# Side-chain swaps in a nanobody designed against a BolA family protein

The target was a BolA family transcriptional regulator from Pseudomonadota. Its site comprised an alanine-rich helical surface, an adjoining loop and the edge of a strand.

Target sequence: MTEQELINLLRASFPDAEISVSLDGSHVEITVVTPEFEGLRPVARQQRVYAPLAALIADGTLHAVNITAQTP

Starting nanobody (VHH) sequence: QVQLQESGGGLVQPGGSLRLSCAASGFGDDVIMEYWVRQAPEKGLEWVSTIQLYYGRPYYKESVKGRFTVSRDNAKNTLYLQMNSLKPEDAAQYYCATVEVGPGGLFLPYRGQGTQVTVSS

Here is the predicted structure of the unmutated complex.
């Protein structure tokens, strides 16, 4: 799993977002900036970002993720 | 502490259906998803399906899309996997599992004991 593959996966879920990814082994730092987060509480934003990662979390590819979820 | 108990496995003919259940207890606020994995003899664990706890959004392995449906009854704290059009390659021990997020964003998985699905003519 490369950073670009993660970006592509997140892009498919967030087509109009700014996305950055920093991958260090199985640990990933993700920033997503999108108007879609307006009105969402922090936990809801987190869950929205976890959604496209579900397979990678379940199969153990990702062990940890830190999310910054912002509006523009 | 999360505890998970699967049930509903059994013997079914190809093309048949089964519904698996996973009774859960001990959920804290840090559980982010529930999912099904399976393991056939002498093979590794294979992810099957996930459901997100807040949005209820399901995700599926490509080979089961259209045949399997994951759902959750929040009142009963129970996860379901409806399996239709079963094939011999679906035969496996099926486990339900959860992921909790711990310190530093670390994923903490929990898994039940499993239930056996056998598909044979």
């Amino acid at each position: 799993m490369t950073e670009q593959e993660l970006i592509n996966l997140l892009r498919a879920s967030f087509p109009d977002a700014e996305i950055s990814v920093s991958l260090d082994g199985s640990h990933v730092e993700i920033t997503v900036v999108t108007p879609e987060f307006e009105g969402l509480r922090p936990v809801a934003r987190q869950q929205r970002v976890y959604a496209p990662l579900a397979a990678l979390i379940a199969d153990g590819t990702l062990h940890a993720v830190n999310i910054t979820a912002q509006t523009p | 502490q999360v505890q998970l108990q699967e049930s509903g496995g059994g013997l079914v003919q190809p093309g048949g259906s089964l519904r698996l259940s996973c009774a859960a207890s001990g959920f804290g606020d840090d559980v982010i998803m529930e999912y099904w994995v399976r393991q056939a003899p002498e093979k590794g664990l294979e992810w099957v399906s996930t459901i997100q706890l807040y949005y209820g959004r399901p995700y599926y392995k490509e080979s089961v899309k259209g045949r399997f449906t994951v759902s959750r009854d929040n009142a009963k704290n129970t996860l379901y996997l409806q399996m239709n059009s079963l094939k011999p390659e679906d035969a496996a021990q099926y486990y339900c599992a959860t992921v909790e997020v711990g310190p530093g964003g670390l994923f903490l998985p929990y898994r039940g004991q499993g239930t056996q699905v056998t598909v044979s003519s």

All structures and effects on binding were computed, and none was measured. Residues are numbered sequentially along each chain, without an antibody scheme.

In the starting model, the binder's CDR1 and CDR2 covered the target's helical surface from Val43 to Ala58, while CDR3 paired with the backbone of target His63 and Val65. Each candidate was built from, and compared with, the best design so far, called the incumbent.

## 1. P109K

The CDR3 swap P109K was predicted to weaken binding, and the starting design remained the incumbent. Binder Pro109 had no stable contact with the target, and the variant could not be placed reliably. Contacts did not explain the loss, although proline may have helped to shape the loop.

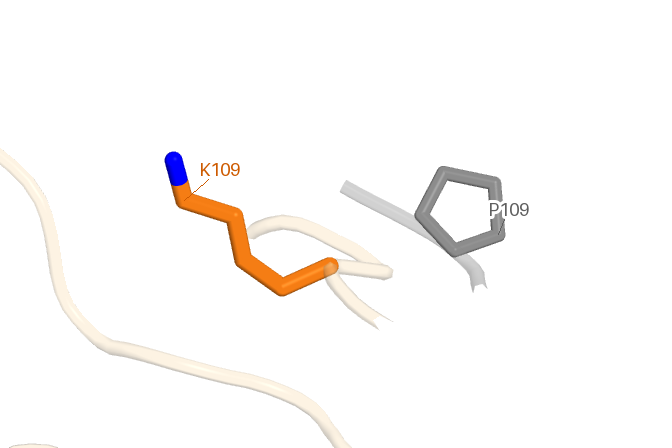
P109K, with the old side chain in gray and the new in orange; target residues, blue in the close-ups, are too distant to appear here. Dashes in these pictures mark polar contacts in a single prediction; a bond that most other predictions lack is treated as absent in the text.

## 2. Y55D+L106R

Y55D+L106R greatly improved predicted binding and became the incumbent. In CDR2, Tyr55 had rested against target Ala44, Gln47 and Arg48 and hydrogen-bonded to the Ala44 backbone, whereas Asp55 made no lasting contact. In CDR3, Leu106 had packed against target His63, while Arg106 only grazed His63 and Ala64.

Binder Tyr54 gained packing against target Leu40 and Arg48, and binder Gln52 lost its hydrogen bond to the target's Gln47 backbone. Removing one bulky ring may have let its neighbor settle better, but neither swap could be credited alone.

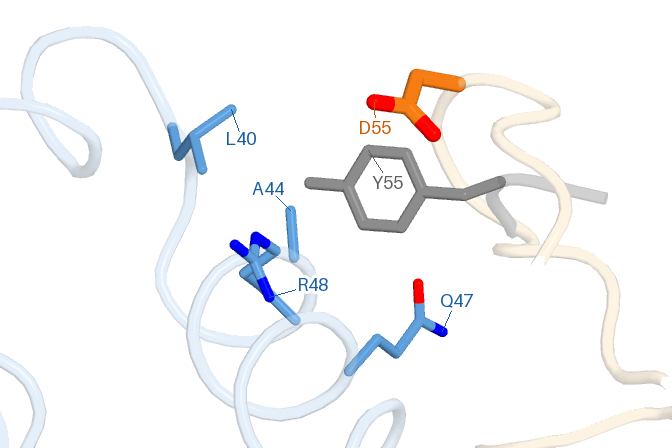
Y55D with target Leu40, Ala44, Gln47 and Arg48.

## 3. Q52G+L53I

The candidate carrying Q52G+L53I was a poorer predicted binder and was dropped. Both original CDR2 residues had packed against target Gln47, which their replacements scarcely reached. Binder Tyr54 also traded target Leu40 and Arg48 for Val43. Either glycine's flexibility or isoleucine's branching near the backbone could have unsettled the loop.

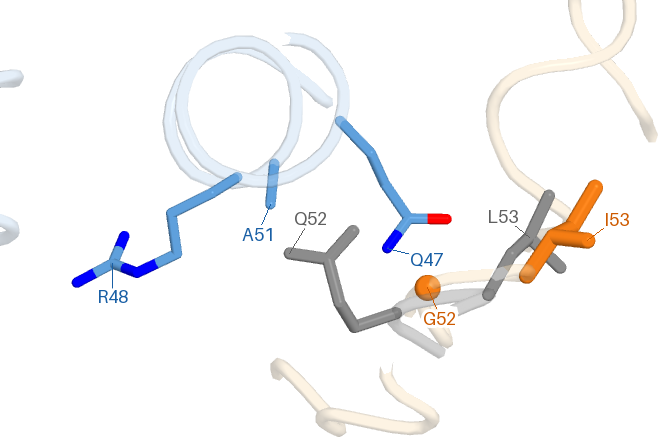
Q52G+L53I with target Gln47, Arg48 and Ala51.

## 4. M33L

M33L, in CDR1, was predicted to strengthen binding and was carried forward. Methionine had contacted target Ala54 and Ile57, while leucine lay against Tyr50, Ala51 and Ala54. Binder Thr50 gained packing against target Ala51, and binder Tyr59 formed a hydrogen bond to target Arg48. A compact, less flexible hydrophobic side chain probably fitted this shallow helical face better.

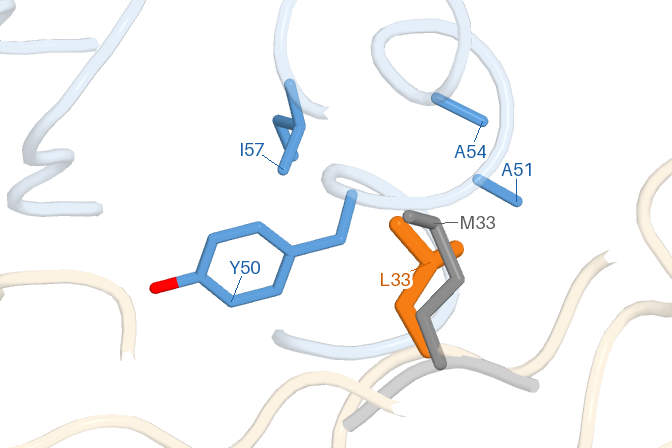
M33L with target Tyr50, Ala51, Ala54 and Ile57.

## 5. I32V+F107I

Predicted binding improved with I32V+F107I, and both swaps entered the incumbent. In CDR1, Val32 preserved the contact with target Tyr50. In CDR3, Ile107 gave up phenylalanine's contact with Tyr50 but kept target Ile57, Leu62, His63, Ala64 and Val65, along with the backbone hydrogen bond to His63. The bond from binder Tyr59 to target Arg48 disappeared. Smaller nonpolar residues seemed sufficient, though the contacts did not show why the pair did better or which swap mattered.

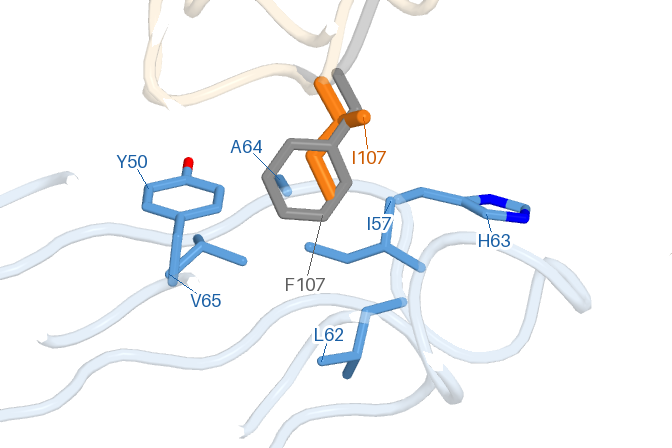
F107I with target Tyr50, Ile57 and Leu62 through Val65.

## 6. V101Y+I107E

V101Y+I107E was predicted to be very harmful and was rejected. In the incumbent's CDR3, Val101 touched target Tyr50, and Ile107 occupied the largely nonpolar patch around target Ile57, Leu62 and Val65. The variant had no dependable bound arrangement. Burying glutamate's charge in that patch would probably be costly, although crowding by the new tyrosine could also have contributed.

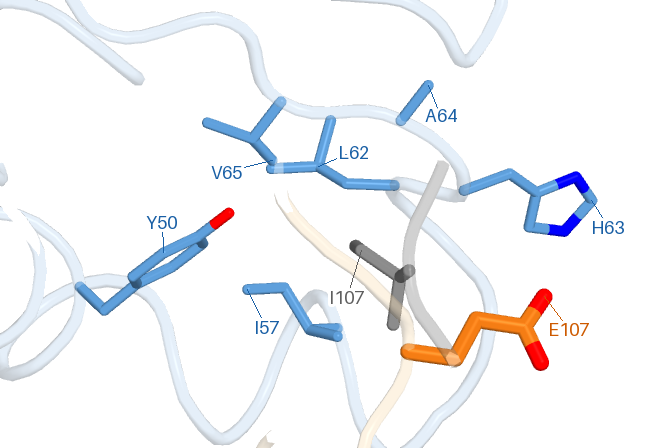
I107E with target Tyr50, Ile57 and Leu62 through Val65.

## 7. R106Y+I107F

With R106Y+I107F, predicted binding was sharply reduced, so the incumbent stood. Binder Arg106 had brushed target His63 and Ala64, and Ile107 had filled the adjacent nonpolar patch. The new contacts were uncertain because the binder could not be positioned with confidence. Earlier designs had accommodated Phe107, which suggested trouble with Tyr106 or with adjacent aromatic rings in this background.

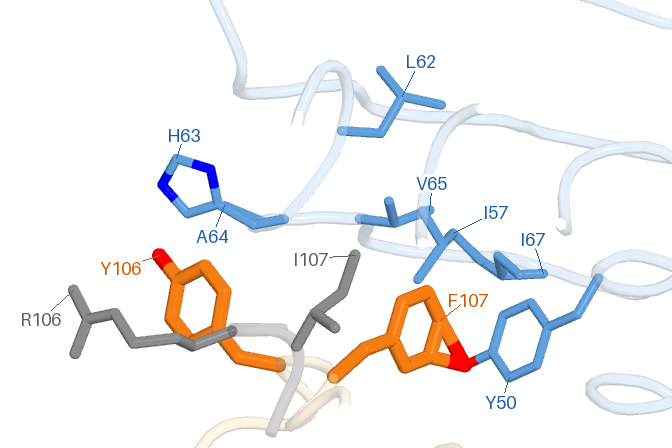
R106Y+I107F with target Tyr50, Ile57, Leu62 through Val65 and Ile67.

## 8. L33Q

L33Q was predicted to impair binding severely and was not kept. Binder Leu33 had packed against target Tyr50 and Ala54. Glutamine retained the Ala54 contact and hydrogen-bonded to the Tyr50 backbone, while binder Tyr54 gained packing against target Gln47. The new bond apparently did not repay the lost hydrophobic contact and the cost of withdrawing an amide from water.

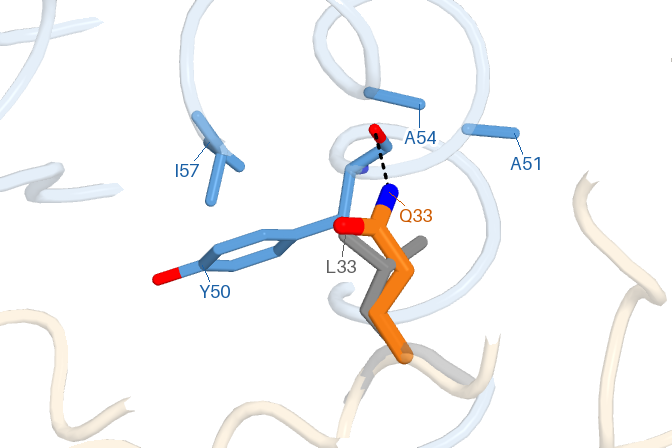
L33Q with target Tyr50, Ala51, Ala54 and Ile57.

## 9. Y35L

Y35L gave a much poorer predicted binder, and tyrosine was retained. This CDR1 ring had rested on target Ala54, whereas leucine made only marginal contact with Ala54 and Ala58. Since alanines project so little from a helix, the binder probably needed the longer side chain to reach them.

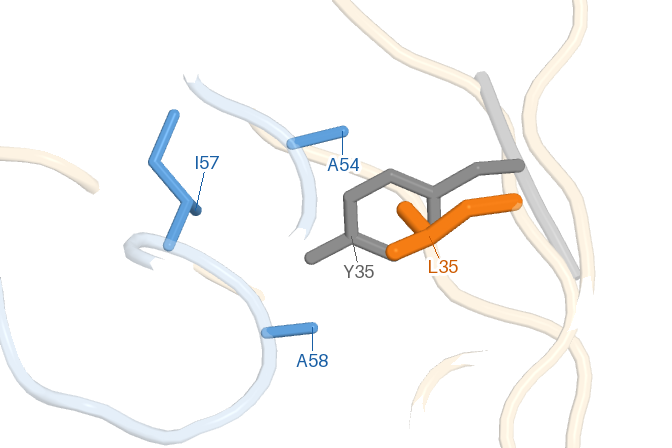
Y35L with target Ala54, Ile57 and Ala58.

## 10. D29F+P109K

D29F+P109K was predicted to weaken binding substantially and was discarded. Asp29 in CDR1 had only skimmed target Val43, and Pro109 in CDR3 had no persistent partner on the target. No reliable complex emerged, so contacts offered no explanation. P109K had already been unfavorable in the starting design, but its share here was unknown.

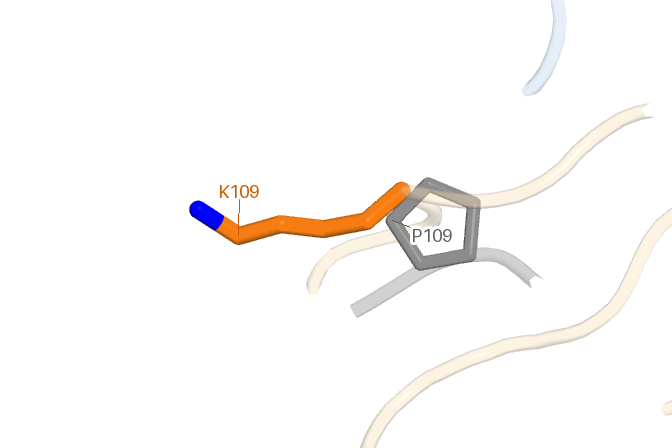
P109K, with no target residue near enough to be drawn.

## 11. D29F

D29F alone greatly reduced predicted binding, leaving the incumbent in place. Although binder Asp29 had hardly touched target Val43, its replacement left the binding geometry uncertain, even with Pro109 intact. A large hydrophobic ring at this peripheral position may have disturbed the conformation of CDR1.

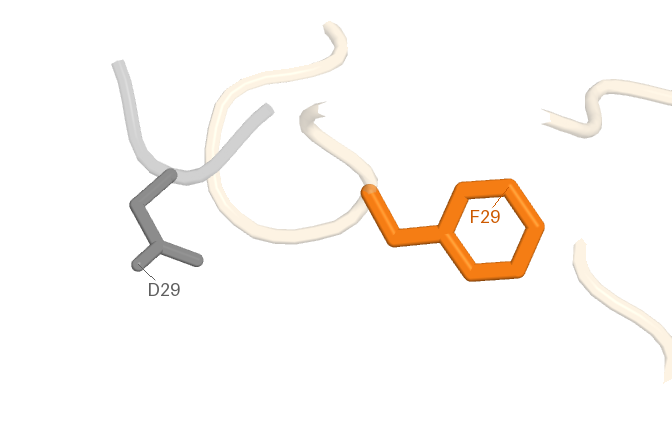
D29F laid onto the earlier design's pose, with no target residue close enough to be drawn.

## 12. V31S

The CDR1 swap V31S was predicted to be strongly harmful and was set aside. Val31 had hydrogen-bonded through its backbone to target Gln47, and the variant yielded no trustworthy pose. Serine offers the same backbone groups, so valine's branched, nonpolar side chain may have served to hold them in position.

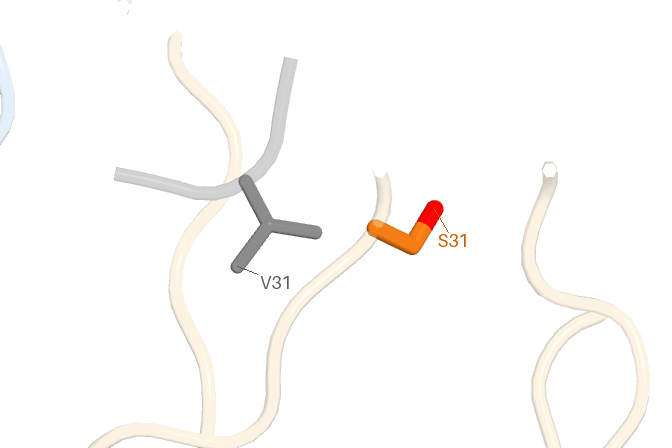
V31S superimposed on the earlier design's pose, with no target residue within drawing range.

## 13. V101I+I107F

V101I+I107F was predicted to impair binding, and neither swap was adopted. Binder Ile101 contacted target Tyr50 as valine had. Phe107 kept isoleucine's contacts and backbone bond and added target Tyr50, while binder Arg106 gained packing against target Ala64. These gains did not account for the outcome, though two enlarged side chains beside Tyr50 might have strained the fit.

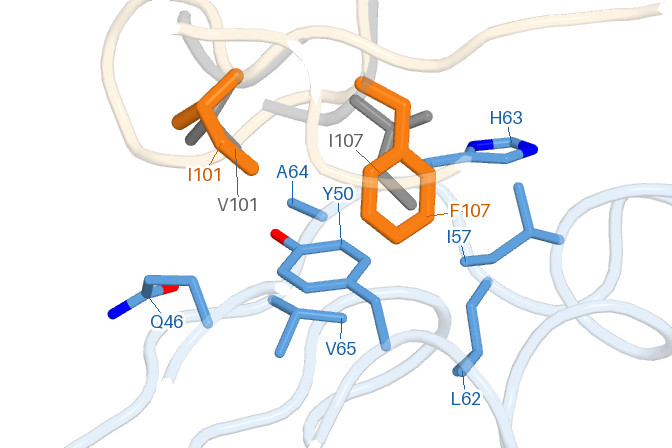
V101I+I107F with target Gln46, Tyr50, Ile57 and Leu62 through Val65.

## 14. V31S+R106Y

The V31S+R106Y candidate was a far poorer predicted binder and was rejected. Binder Ser31 lost valine's backbone bond to target Gln47, while Tyr106 packed against target His63 and Ala64, which arginine had only grazed.

Elsewhere, binder Leu45 reached target Asp59, and new hydrogen bonds joined binder Gln52 to target Ala44 and the backbone of binder Leu53 to target Gln47. However, binder Leu33, Trp47 and Tyr54 lost their packing against target Ala54, Ala55 and Leu40, respectively. Given its effect alone, V31S could have explained the outcome, leaving the role of Tyr106 unresolved.

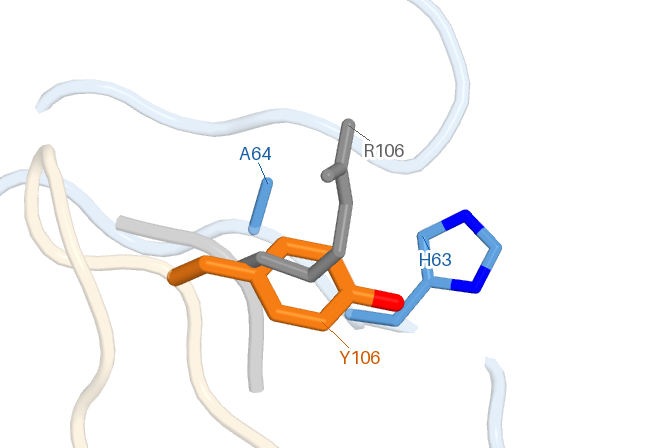
R106Y with target His63 and Ala64.

## 15. L33A

L33A reduced predicted binding, so leucine stayed. Alanine still touched target Tyr50 but no longer reached Ala54, and the binder shifted. Its Val32 gained target Gln46 and Gln47, and its Val37 gained Ala58, while its Trp47 lost Ala54 and its Tyr54 lost Leu40 and Ala44. Together with the methionine and glutamine results, this suggested that binder position 33 depended on both leucine's shape and its nonpolar character.

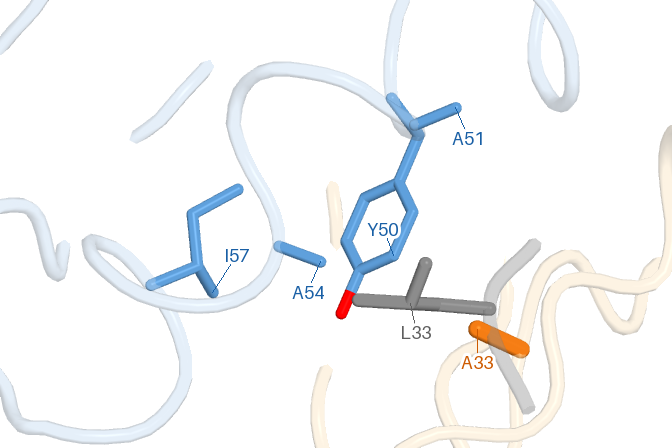
L33A with target Tyr50, Ala51, Ala54 and Ile57.

## 16. Y35L+I107Q

Y35L+I107Q was predicted to weaken binding greatly and was not pursued. Binder Leu35 scarcely reached target Ala54, on which tyrosine had rested. Gln107 touched only target Tyr50, having lost the nonpolar patch and the backbone bond to His63. The backbone bonds from binder Gly104 and Gly105 to target Asn66 and Val65 also vanished. Y35L had been damaging alone, but these losses suggested that a hydrophobic residue at 107 anchored CDR3 along the strand.

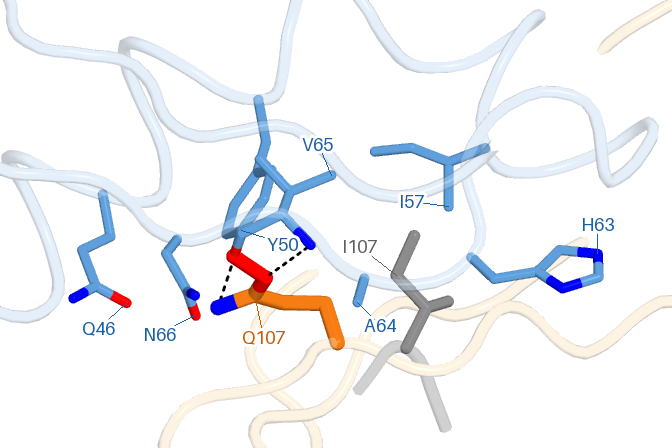
I107Q with target Gln46, Tyr50, Ile57 and His63 through Asn66.

## 17. V32T+G104S

Predicted binding was much reduced by V32T+G104S, and the incumbent was kept. Binder Thr32 still packed against target Tyr50, with a hydroxyl replacing one of valine's methyl groups. In CDR3, Ser104 lost glycine's backbone bond to target Asn66 and only brushed Ala64 and Asn66. The loop may have required glycine's conformational freedom, although added polarity at position 32 could not be excluded as a cause.

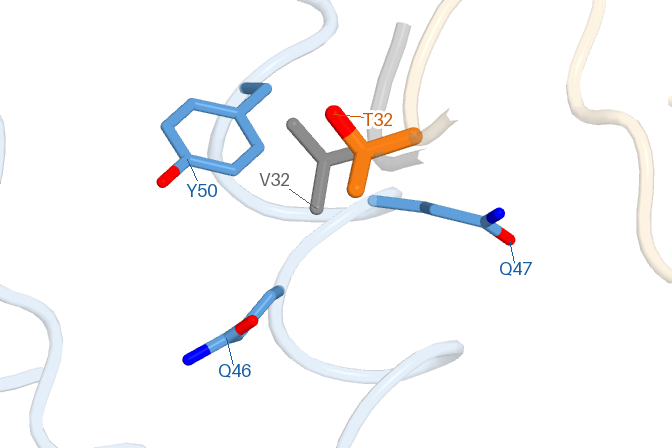
V32T with target Gln46, Gln47 and Tyr50.

## The best design and what the predictions favored

The best design was candidate 5, which carried I32V+M33L+Y55D+L106R+F107I. It was a far better predicted binder than the start, and its interface was modelled with confidence.

Final sequence: QVQLQESGGGLVQPGGSLRLSCAASGFGDDVVLEYWVRQAPEKGLEWVSTIQLYDGRPYYKESVKGRFTVSRDNAKNTLYLQMNSLKPEDAAQYYCATVEVGPGGRILPYRGQGTQVTVSS

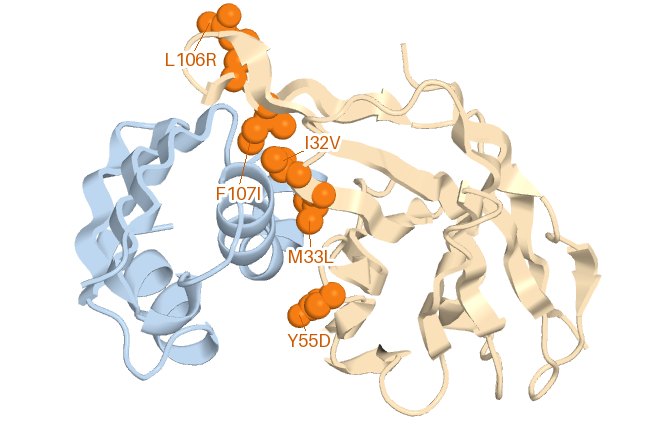
The final complex, with the target in pale blue, the binder in pale orange and side chains that differ from the start as orange spheres.

On the helical surface, the predictions favored closely fitted hydrophobic side chains: binder Leu33 against target Tyr50 and Ala54, valines at 32 and 101 against Tyr50, and the longer Tyr35 reaching Ala54. Binder Trp47 and Tyr59, which were never varied, also covered the helix's alanines. Target Gln47 was held by binder Leu53 and the backbones of Val31 and Tyr54, with Tyr54 also packing against target Leu40, Ala44 and Arg48.

At the strand edge, they favored a hydrophobic anchor at binder position 107, with isoleucine outperforming phenylalanine in the combinations tried, and glycines at 104 and 105 making backbone hydrogen bonds. Charged residues were accepted as a pair at the peripheral binder positions 55 and 106.

The predictions argued against polar residues at binder positions 33 and 107, shorter side chains at 33 and 35, and paired increases in bulk within CDR3. They also favored keeping binder Asp29, Val31 and Pro109, whose side chains did little directly at the interface. Added contacts were not in themselves a dependable sign of stronger predicted binding.